Engineer: The target is a WH1 domain-containing protein from a bony vertebrate, and the site is a patch of strands and their neighbouring loops. The binder is a nanobody.

Target: LSNSESSICQVRATVMVYDDTNKRWVPVGSDSPAFSRIQIYHNPATNTYRVVGRKMQADQQVVINCPIIKGMKYNQATPNFHQWRDARQVWGLNFGSKDDAALFAKSMMHALEAVSQGSI

Starting nanobody: QVQLVESGGGMVQPGGSLRLSCAASGFTISDAHLSWVRRAPGKGPEWVSTILNGGGVTYYADSVKGRFTISRDNAKNTLYLQMNSLKPEDTALYYCARNRVTDDGELVIDHWGQGTQVTVSS

Backbone model:
């Protein structure tokens, strides 16, 4: 965590990446059902945003660190599972609750609007 | 009131198949994380499988991987467990369960069904 960044939301979700070879979603970091703390950080000096997720137990491993960039498409595939792609991967979040999903989506849309209005 | 009612258990020979059903009421299963847990005679509960509320994400105990498939039908508000290649050690009372995610990120069970008996013997 940088002292220059602040969190704009905190939710619980299982972080997934899409495996194109086997055509299925796979969890990042664990073979058992476990939820991570997912946050969106804002850097006001650069007006940039990123998604950072850490395991809530054990080693607190970082399971996602994904910049939110202009033109990114955020897909609310179901009320409880949201997805987007970056240059290399398709990311999915399987939220612990419907309220967490709604909060994250609101914060993500805020971040996307902010980065879309600014020059890259 | 949350209710989970299992059905589809029975007696089957080794190598056979059964499909368990769990009819849910009092909540929408598409919003929930759901599990199957079994209790063999003289033993404590053993987790079998979990399906998360989205993404088609499923988990299985090593003892059942490749043989059991968890699924749900959101229109019928029903959870399923397809059990193939059944073995005598699969004999147990099978429970449907609803999960809750704790503040610490753990899946715990907040509601249980009454169970349906599966017996695998010649």
């Amino acid at each position: 965590l940088s002292n220059s960044e602040s969190s704009i939301c905190q939710v619980r979700a299982t972080v997934m990446v899409y495996d194109d070879t086997n055509k299925r979603w796979v969890p990042v970091g664990s073979d058992s059902p476990a939820f991570s703390r997912i946050q969106i950080y804002h850097n006001p000096a650069t007006n940039t945003y990123r998604v950072v997720g850490r395991k809530m137990q054990a080693d607190q491993q970082v399971v996602i660190n994904c910049p939110i960039i202009k033109g990114m498409k955020y897909n609310q595939a179901t009320p409880n599972f949201h997805q987007w792609r970056d240059a290399r991967q398709v990311w999915g979040l399987n939220f612990g609750s419907k309220d967490d999903a709604a909060l994250f989506a609101k914060s993500m849309m805020h971040a996307l609007e902010a980065v879309s209005q600014g020059s890259i | 009131q949350v209710q989970l009612v299992e059905s589809g258990g029975g007696m089957v020979q080794p190598g056979g198949s059964l499909r368990l059903s769990c009819a849910a009421s009092g909540f929408t299963i598409s919003d929930a994380h759901l599990s199957w847990v079994r209790r063999a005679p003289g033993k404590g509960p053993e987790w079998v499988s979990t399906i998360l509320n989205g993404g088609g994400v499923t988990y299985y105990a090593d003892s059942v991987k490749g043989r059991f498939t968890i699924s749900r039908d959101n229109a019928k508000n029903t959870l399923y467990l397809q059990m193939n290649s059944l073995k005598p050690e699969d004999t147990a009372l099978y429970y449907c369960a609803r999960n809750r995610v704790t503040d610490d990120g753990e899946l715990v069970i907040d509601h249980w069904g009454q169970g349906t008996q599966v017996t695998v013997s010649s």

Analyst: All structures and binding effects here are computed, and none is a laboratory measurement. Numbering runs sequentially along each chain, without an antibody scheme. All three CDR loops meet the target, helped by framework Trp47.

Engineer: What does Y59T do in CDR2?

Analyst: It comes out far behind the start in the prediction. Tyr59 lies against target Pro27, Asp31, Ser32 and Pro33, whereas the threonine variant has no reliable placement. Threonine is probably too short to replace the aromatic ring.

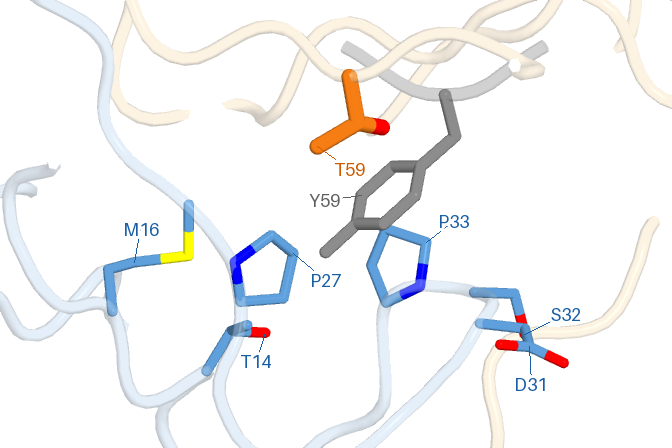
Y59T near target Pro27 and Pro33, with the old side chain gray, the new one orange and target residues blue. Here and below, any dashes link polar atoms that lie close in one sampled model; a bond that most other predictions lack is treated as absent in the text.

Engineer: And G54D+G55D, in the same loop?

Analyst: That is expected to reduce affinity sharply. Gly54's backbone hydrogen-bonds to target Asn94, and Gly55 grazes target Trp25 and Phe81. No dependable complex emerges with the aspartates, perhaps because charge is costly beside aromatic surface.

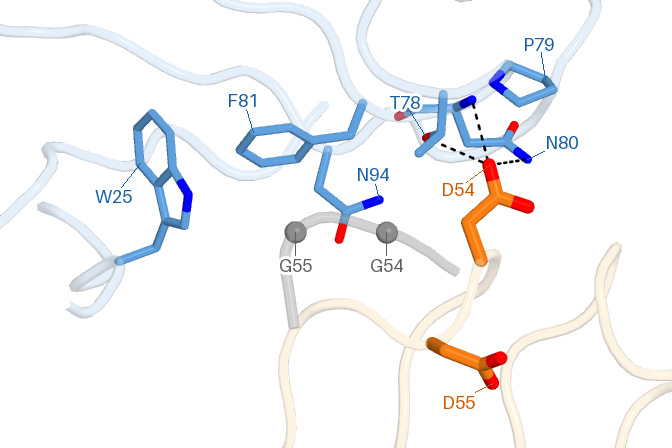
G54D+G55D near target Trp25, Phe81 and Asn94.

Engineer: What about G56I+V101I, in CDR2 and CDR3?

Analyst: It ranks far higher and becomes the working design. Gly56 has no lasting contact, but Ile56 reaches target Trp25 and Phe81. Ile101 keeps valine's contacts with target Phe35 and Gly96 and adds Arg12. Binder Val57 also gains target Phe81. The extra nonpolar packing seems to outweigh losing binder Asp103's salt bridge to Arg12, though neither substitution can take sole credit.

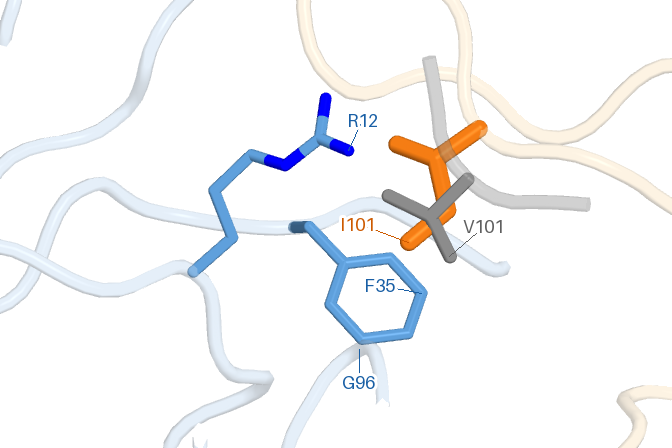
V101I beside target Arg12, Phe35 and Gly96.

Engineer: How does G105W fare in CDR3?

Analyst: It is predicted to be very harmful. Tryptophan touches target Gln10, Arg12, Ser36, Arg37 and Met56, but glycine's backbone-to-backbone hydrogen bond with target Phe35 disappears. Binder His33 also leaves Phe35, and binder Asp104 loses its bond to target Gln57. Added surface apparently cannot replace that close fit.

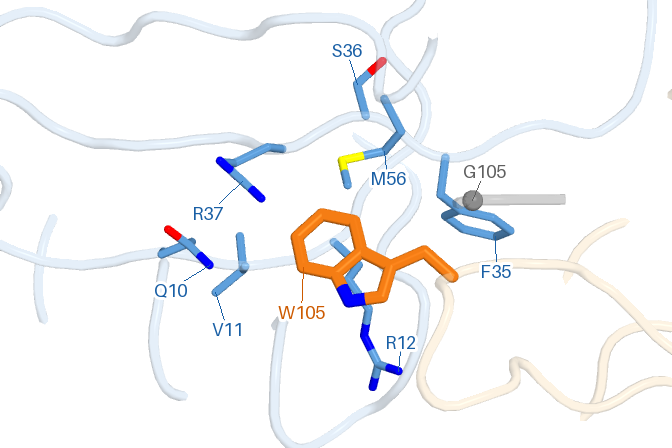
G105W among target Arg12, Phe35, Arg37 and Met56.

Engineer: And G54H, back in CDR2?

Analyst: Computed binding goes down steeply. In the working design, Gly54's backbone bonds to target Thr78 and Asn94. With histidine the nanobody cannot be placed reliably, suggesting too little room for a ring.

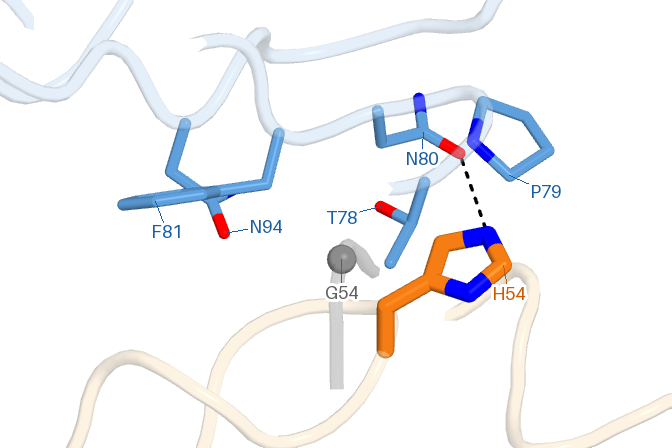
G54H near target Thr78, Asn80 and Asn94.

Engineer: What happens with L52Y+V57S, both in CDR2?

Analyst: The pair ranks far lower. Leu52 rests on target Phe35 and Asn94, and Val57 on target Met16, Phe81 and Asn94. The variant's arrangement is uncertain; tyrosine may crowd the interface, or serine may give up nonpolar contact.

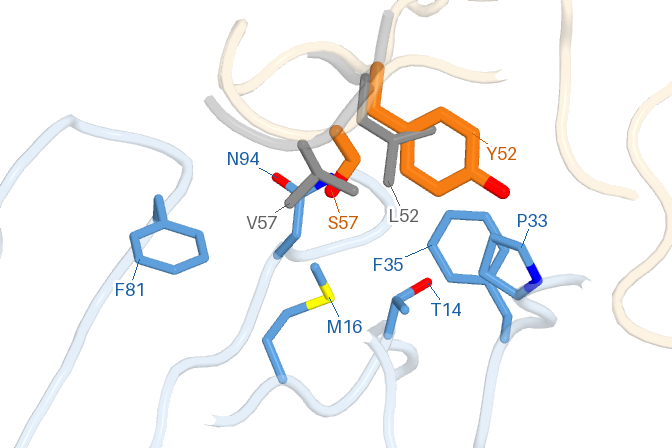
L52Y+V57S near target Met16, Phe35, Phe81 and Asn94.

Engineer: And T50F+G105R, spanning CDR2 and CDR3?

Analyst: A large reduction in affinity is expected. Thr50 sits against target Pro33, and Gly105 pairs with target Phe35's backbone. No convincing complex is modelled, and either bulky replacement could be responsible.

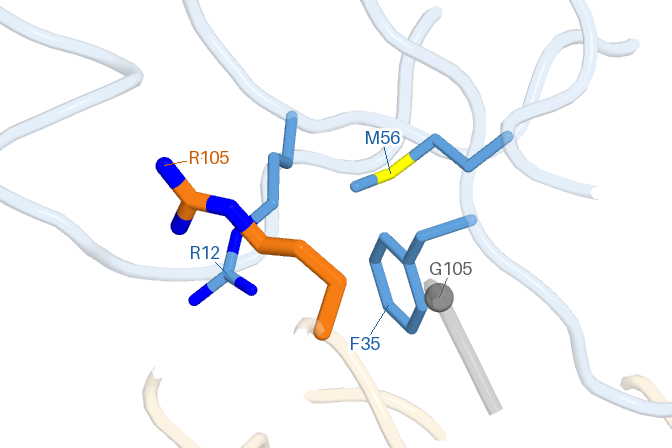
G105R overlaid on the working design's pose, near target Arg12, Phe35 and Met56.

Engineer: What does N53H do in CDR2?

Analyst: It falls far behind in the prediction. Asn53 hydrogen-bonds to target Asn94 and the backbones of Phe95 and Gly96. Histidine still bonds to the first two and adds a bond to target Asn80, but loses the one to Gly96. Binder Ser30 and His33 lose contacts too, so the ring may unsettle CDR1.

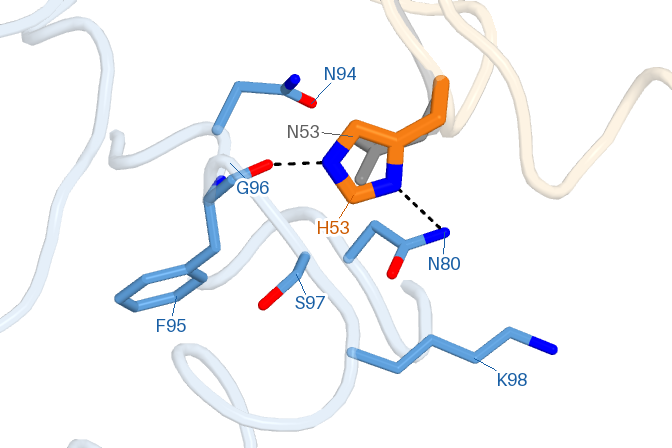
N53H beside target Asn80, Asn94, Phe95 and Gly96.

Engineer: How about L52I+G105V?

Analyst: It ranks much lower. The model cannot settle on a binding mode. Leu52 and Gly105 both meet target Phe35, and both replacements branch close to the backbone, which could disturb that approach from either side.

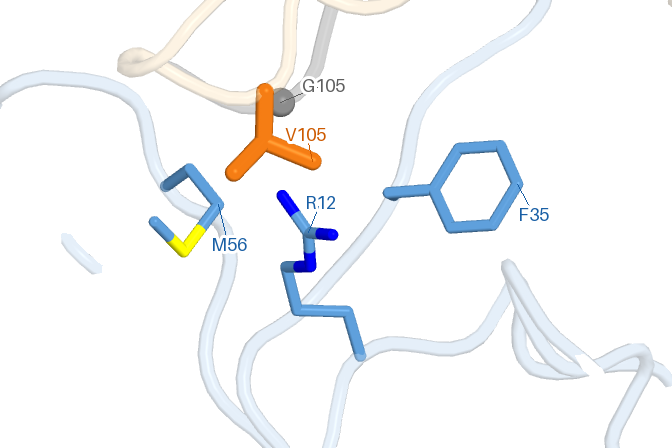
G105V near target Arg12, Phe35 and Met56.

Engineer: And N53L+L107V, in CDR2 and CDR3?

Analyst: Computed binding drops a long way. Val107 retains leucine's contacts with target Pro33 and Phe35. Leu53, having no side-chain amide, loses the bonds to target Phe95 and Gly96, making it the likelier cause.

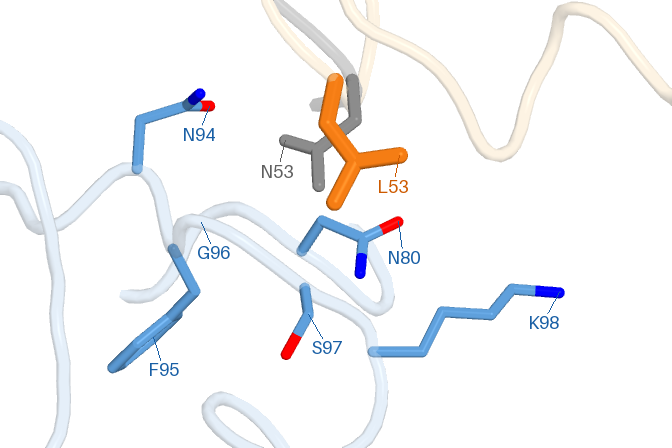
N53L beside target Asn80, Phe95, Gly96 and Ser97.

Engineer: What about T102G+E106K in CDR3?

Analyst: It comes out ahead in the prediction, and both substitutions join the working design. Thr102's backbone bond to target Arg12 gives way to glycine brushing target Met56. Lys106 skims target Gln57, as glutamate does, and also Pro33. Binder Gly54 and Asp104 lose hydrogen bonds, so the contacts don't explain the gain.

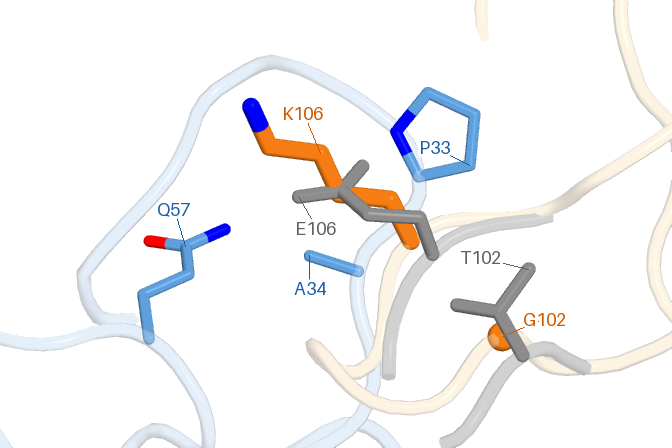
T102G+E106K with target Pro33, Ala34 and Gln57.

Engineer: On that background, how does N53H+D104V do?

Analyst: It is predicted to be strongly harmful. Position 104 in CDR3 only grazes target Met56 and Gln57 either way, while His53 loses the bonds to target Asn94 and Gly96. That echoes the result for histidine alone.

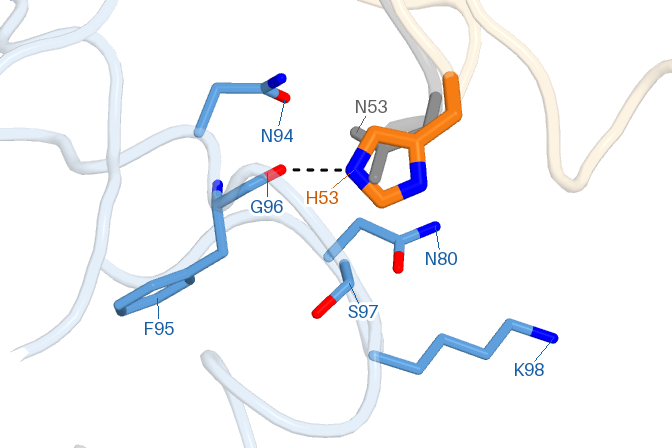
N53H near target Asn80, Asn94, Gly96 and Ser97.

Engineer: And L52M+K106E?

Analyst: This variant ranks lower. The restored glutamate bonds to target Gln57, while methionine keeps target Phe35 but trades Asn94 for Pro33. Binder His33 and Ile101 both lose target Gly96, which may account for the decline.

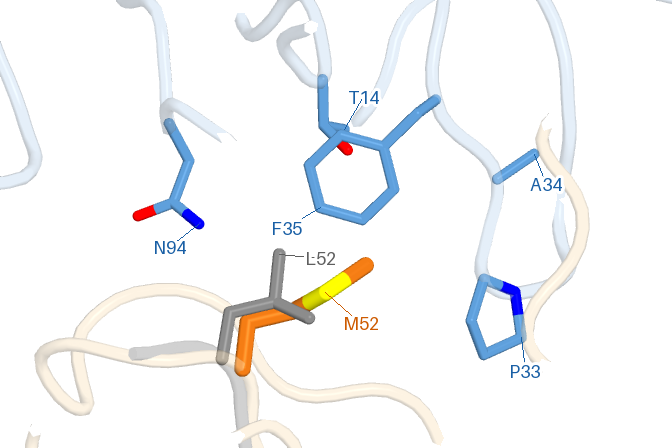
L52M beside target Pro33, Phe35 and Asn94.

Engineer: What comes of H33T+D104I, in CDR1 and CDR3?

Analyst: It is expected to reduce affinity greatly. His33 lies against target Phe35 and Gly96 and bonds to the latter's backbone; the shorter threonine holds no consistent contact. Position 104 stays peripheral, so losing histidine probably matters more.

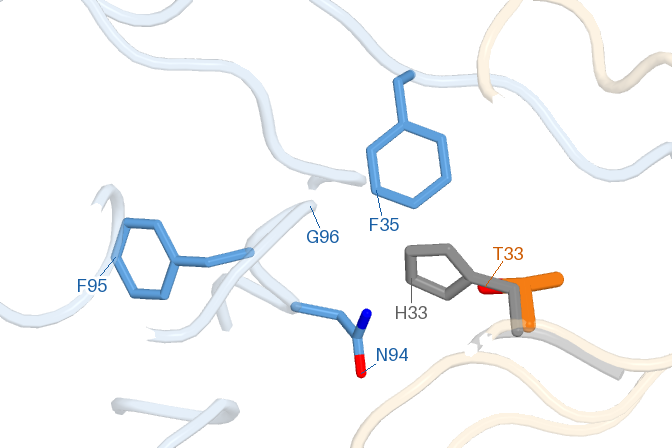
H33T near target Phe35 and Gly96.

Engineer: How does G54S fare in CDR2?

Analyst: Computed binding goes up, and the working design takes on Ser54. Gly54 by now only brushes target Asn80 and Asn94, whereas serine nestles against the first and hydrogen-bonds to the second. A small polar group seems to fit where histidine does not. Binder Asp31 also exchanges its salt bridge with target Lys98 for bonds to that residue's backbone and target Asn80, plus contact with Ser97.

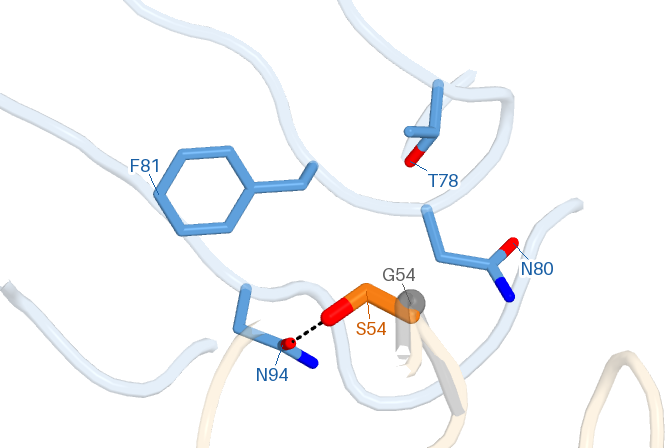
G54S beside target Asn80 and Asn94.

Engineer: And V57Q+L107F, in CDR2 and CDR3?

Analyst: It comes out behind in the prediction. Glutamine keeps target Met16 and bonds to Thr14, but gives up valine's packing against Phe81 and Asn94. Phe107 meets the same residues as leucine. The lost packing may be the cost, though the effects aren't separated.

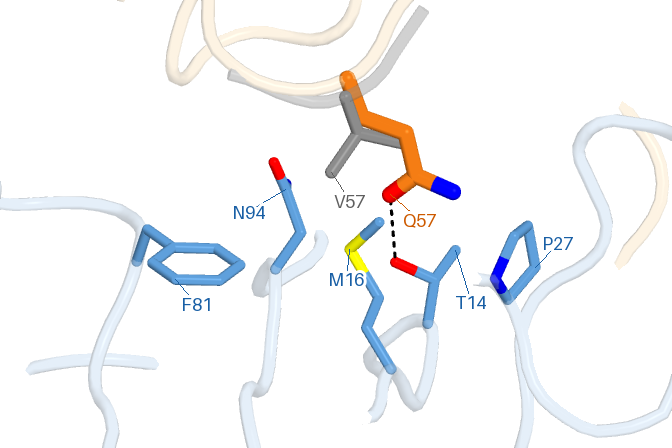
V57Q among target Thr14, Met16, Phe81 and Asn94.

Engineer: What does D104S do in CDR3?

Analyst: It is predicted to be harmless, ranking about level, so Asp104 stays. Both side chains merely skim target Met56 and Gln57, suggesting the charge matters little. Binder Asp31 returns to its salt bridge with no evident net effect.

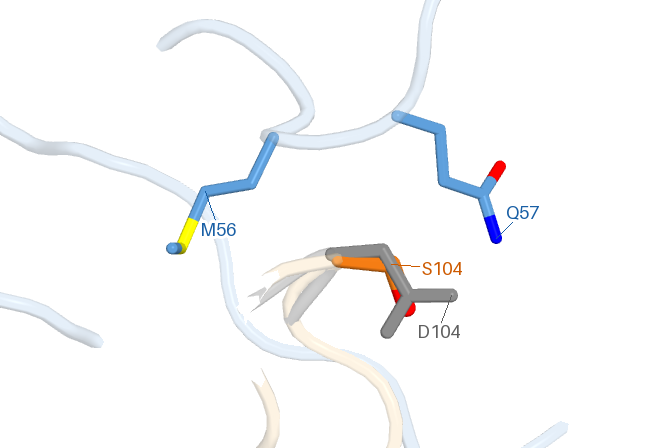
D104S near target Met56 and Gln57.

Engineer: And N53E in CDR2?

Analyst: It ranks far lower. Glutamate bonds to target Asn80 but loses asparagine's bonds to target Asn94, Phe95 and Gly96. It is longer and its carboxylate cannot donate hydrogen bonds, which plausibly explains the mismatch.

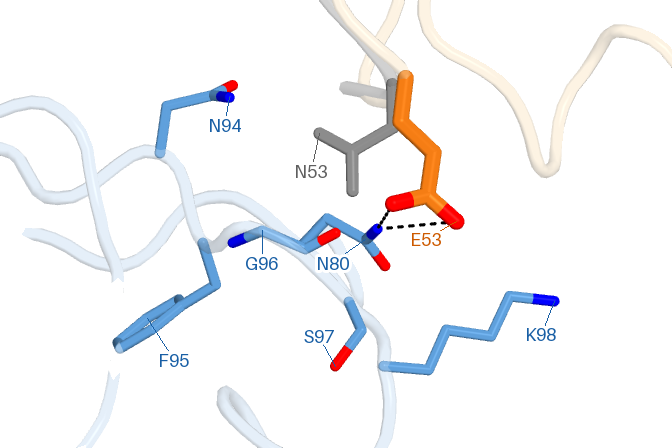
N53E beside target Asn80, Asn94, Phe95 and Gly96.

Engineer: Which design ranks highest overall?

Analyst: The one carrying G54S+G56I+V101I+T102G+E106K, far ahead of the start in the prediction and with a confidently modelled interface.

Its sequence: QVQLVESGGGMVQPGGSLRLSCAASGFTISDAHLSWVRRAPGKGPEWVSTILNSGIVTYYADSVKGRFTISRDNAKNTLYLQMNSLKPEDTALYYCARNRIGDDGKLVIDHWGQGTQVTVSS

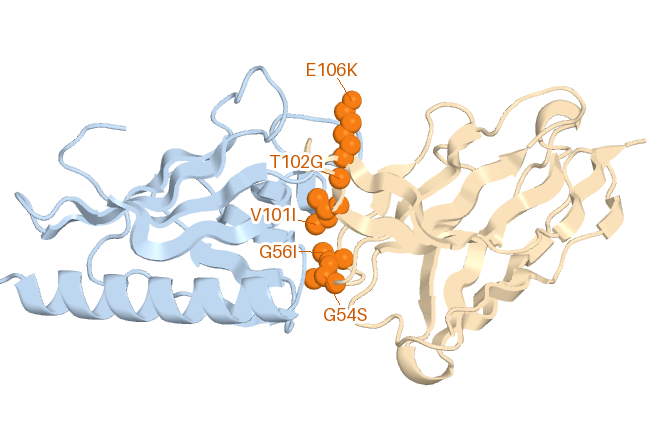
The final complex, target pale blue and binder pale orange, with side chains that differ from the start as orange spheres.

Engineer: So what does this target want from a binder?

Analyst: The predictions favor nonpolar packing around a closely fitted set of hydrogen bonds. Binder Ile56 and Val57 cover the target's Met16, Trp25 and Phe81 patch. Binder Leu52, Ile101 and Leu107 surround target Phe35, while aromatic Tyr59 lies along the loop bearing target Pro33. For hydrogen bonding, they favor binder His33, Asn53 and a small Ser54 facing target Asn94 to Gly96, with binder Gly105 against Phe35's backbone.

They disfavor bulk at binder positions 54 and 105, shortening Tyr59 and replacing Asn53, and probably also polar residues at 57 or a shorter one at 33. The CDR3 edge looks more tolerant: serine is neutral at 104, and Gly102 with Lys106 is favored as a pair.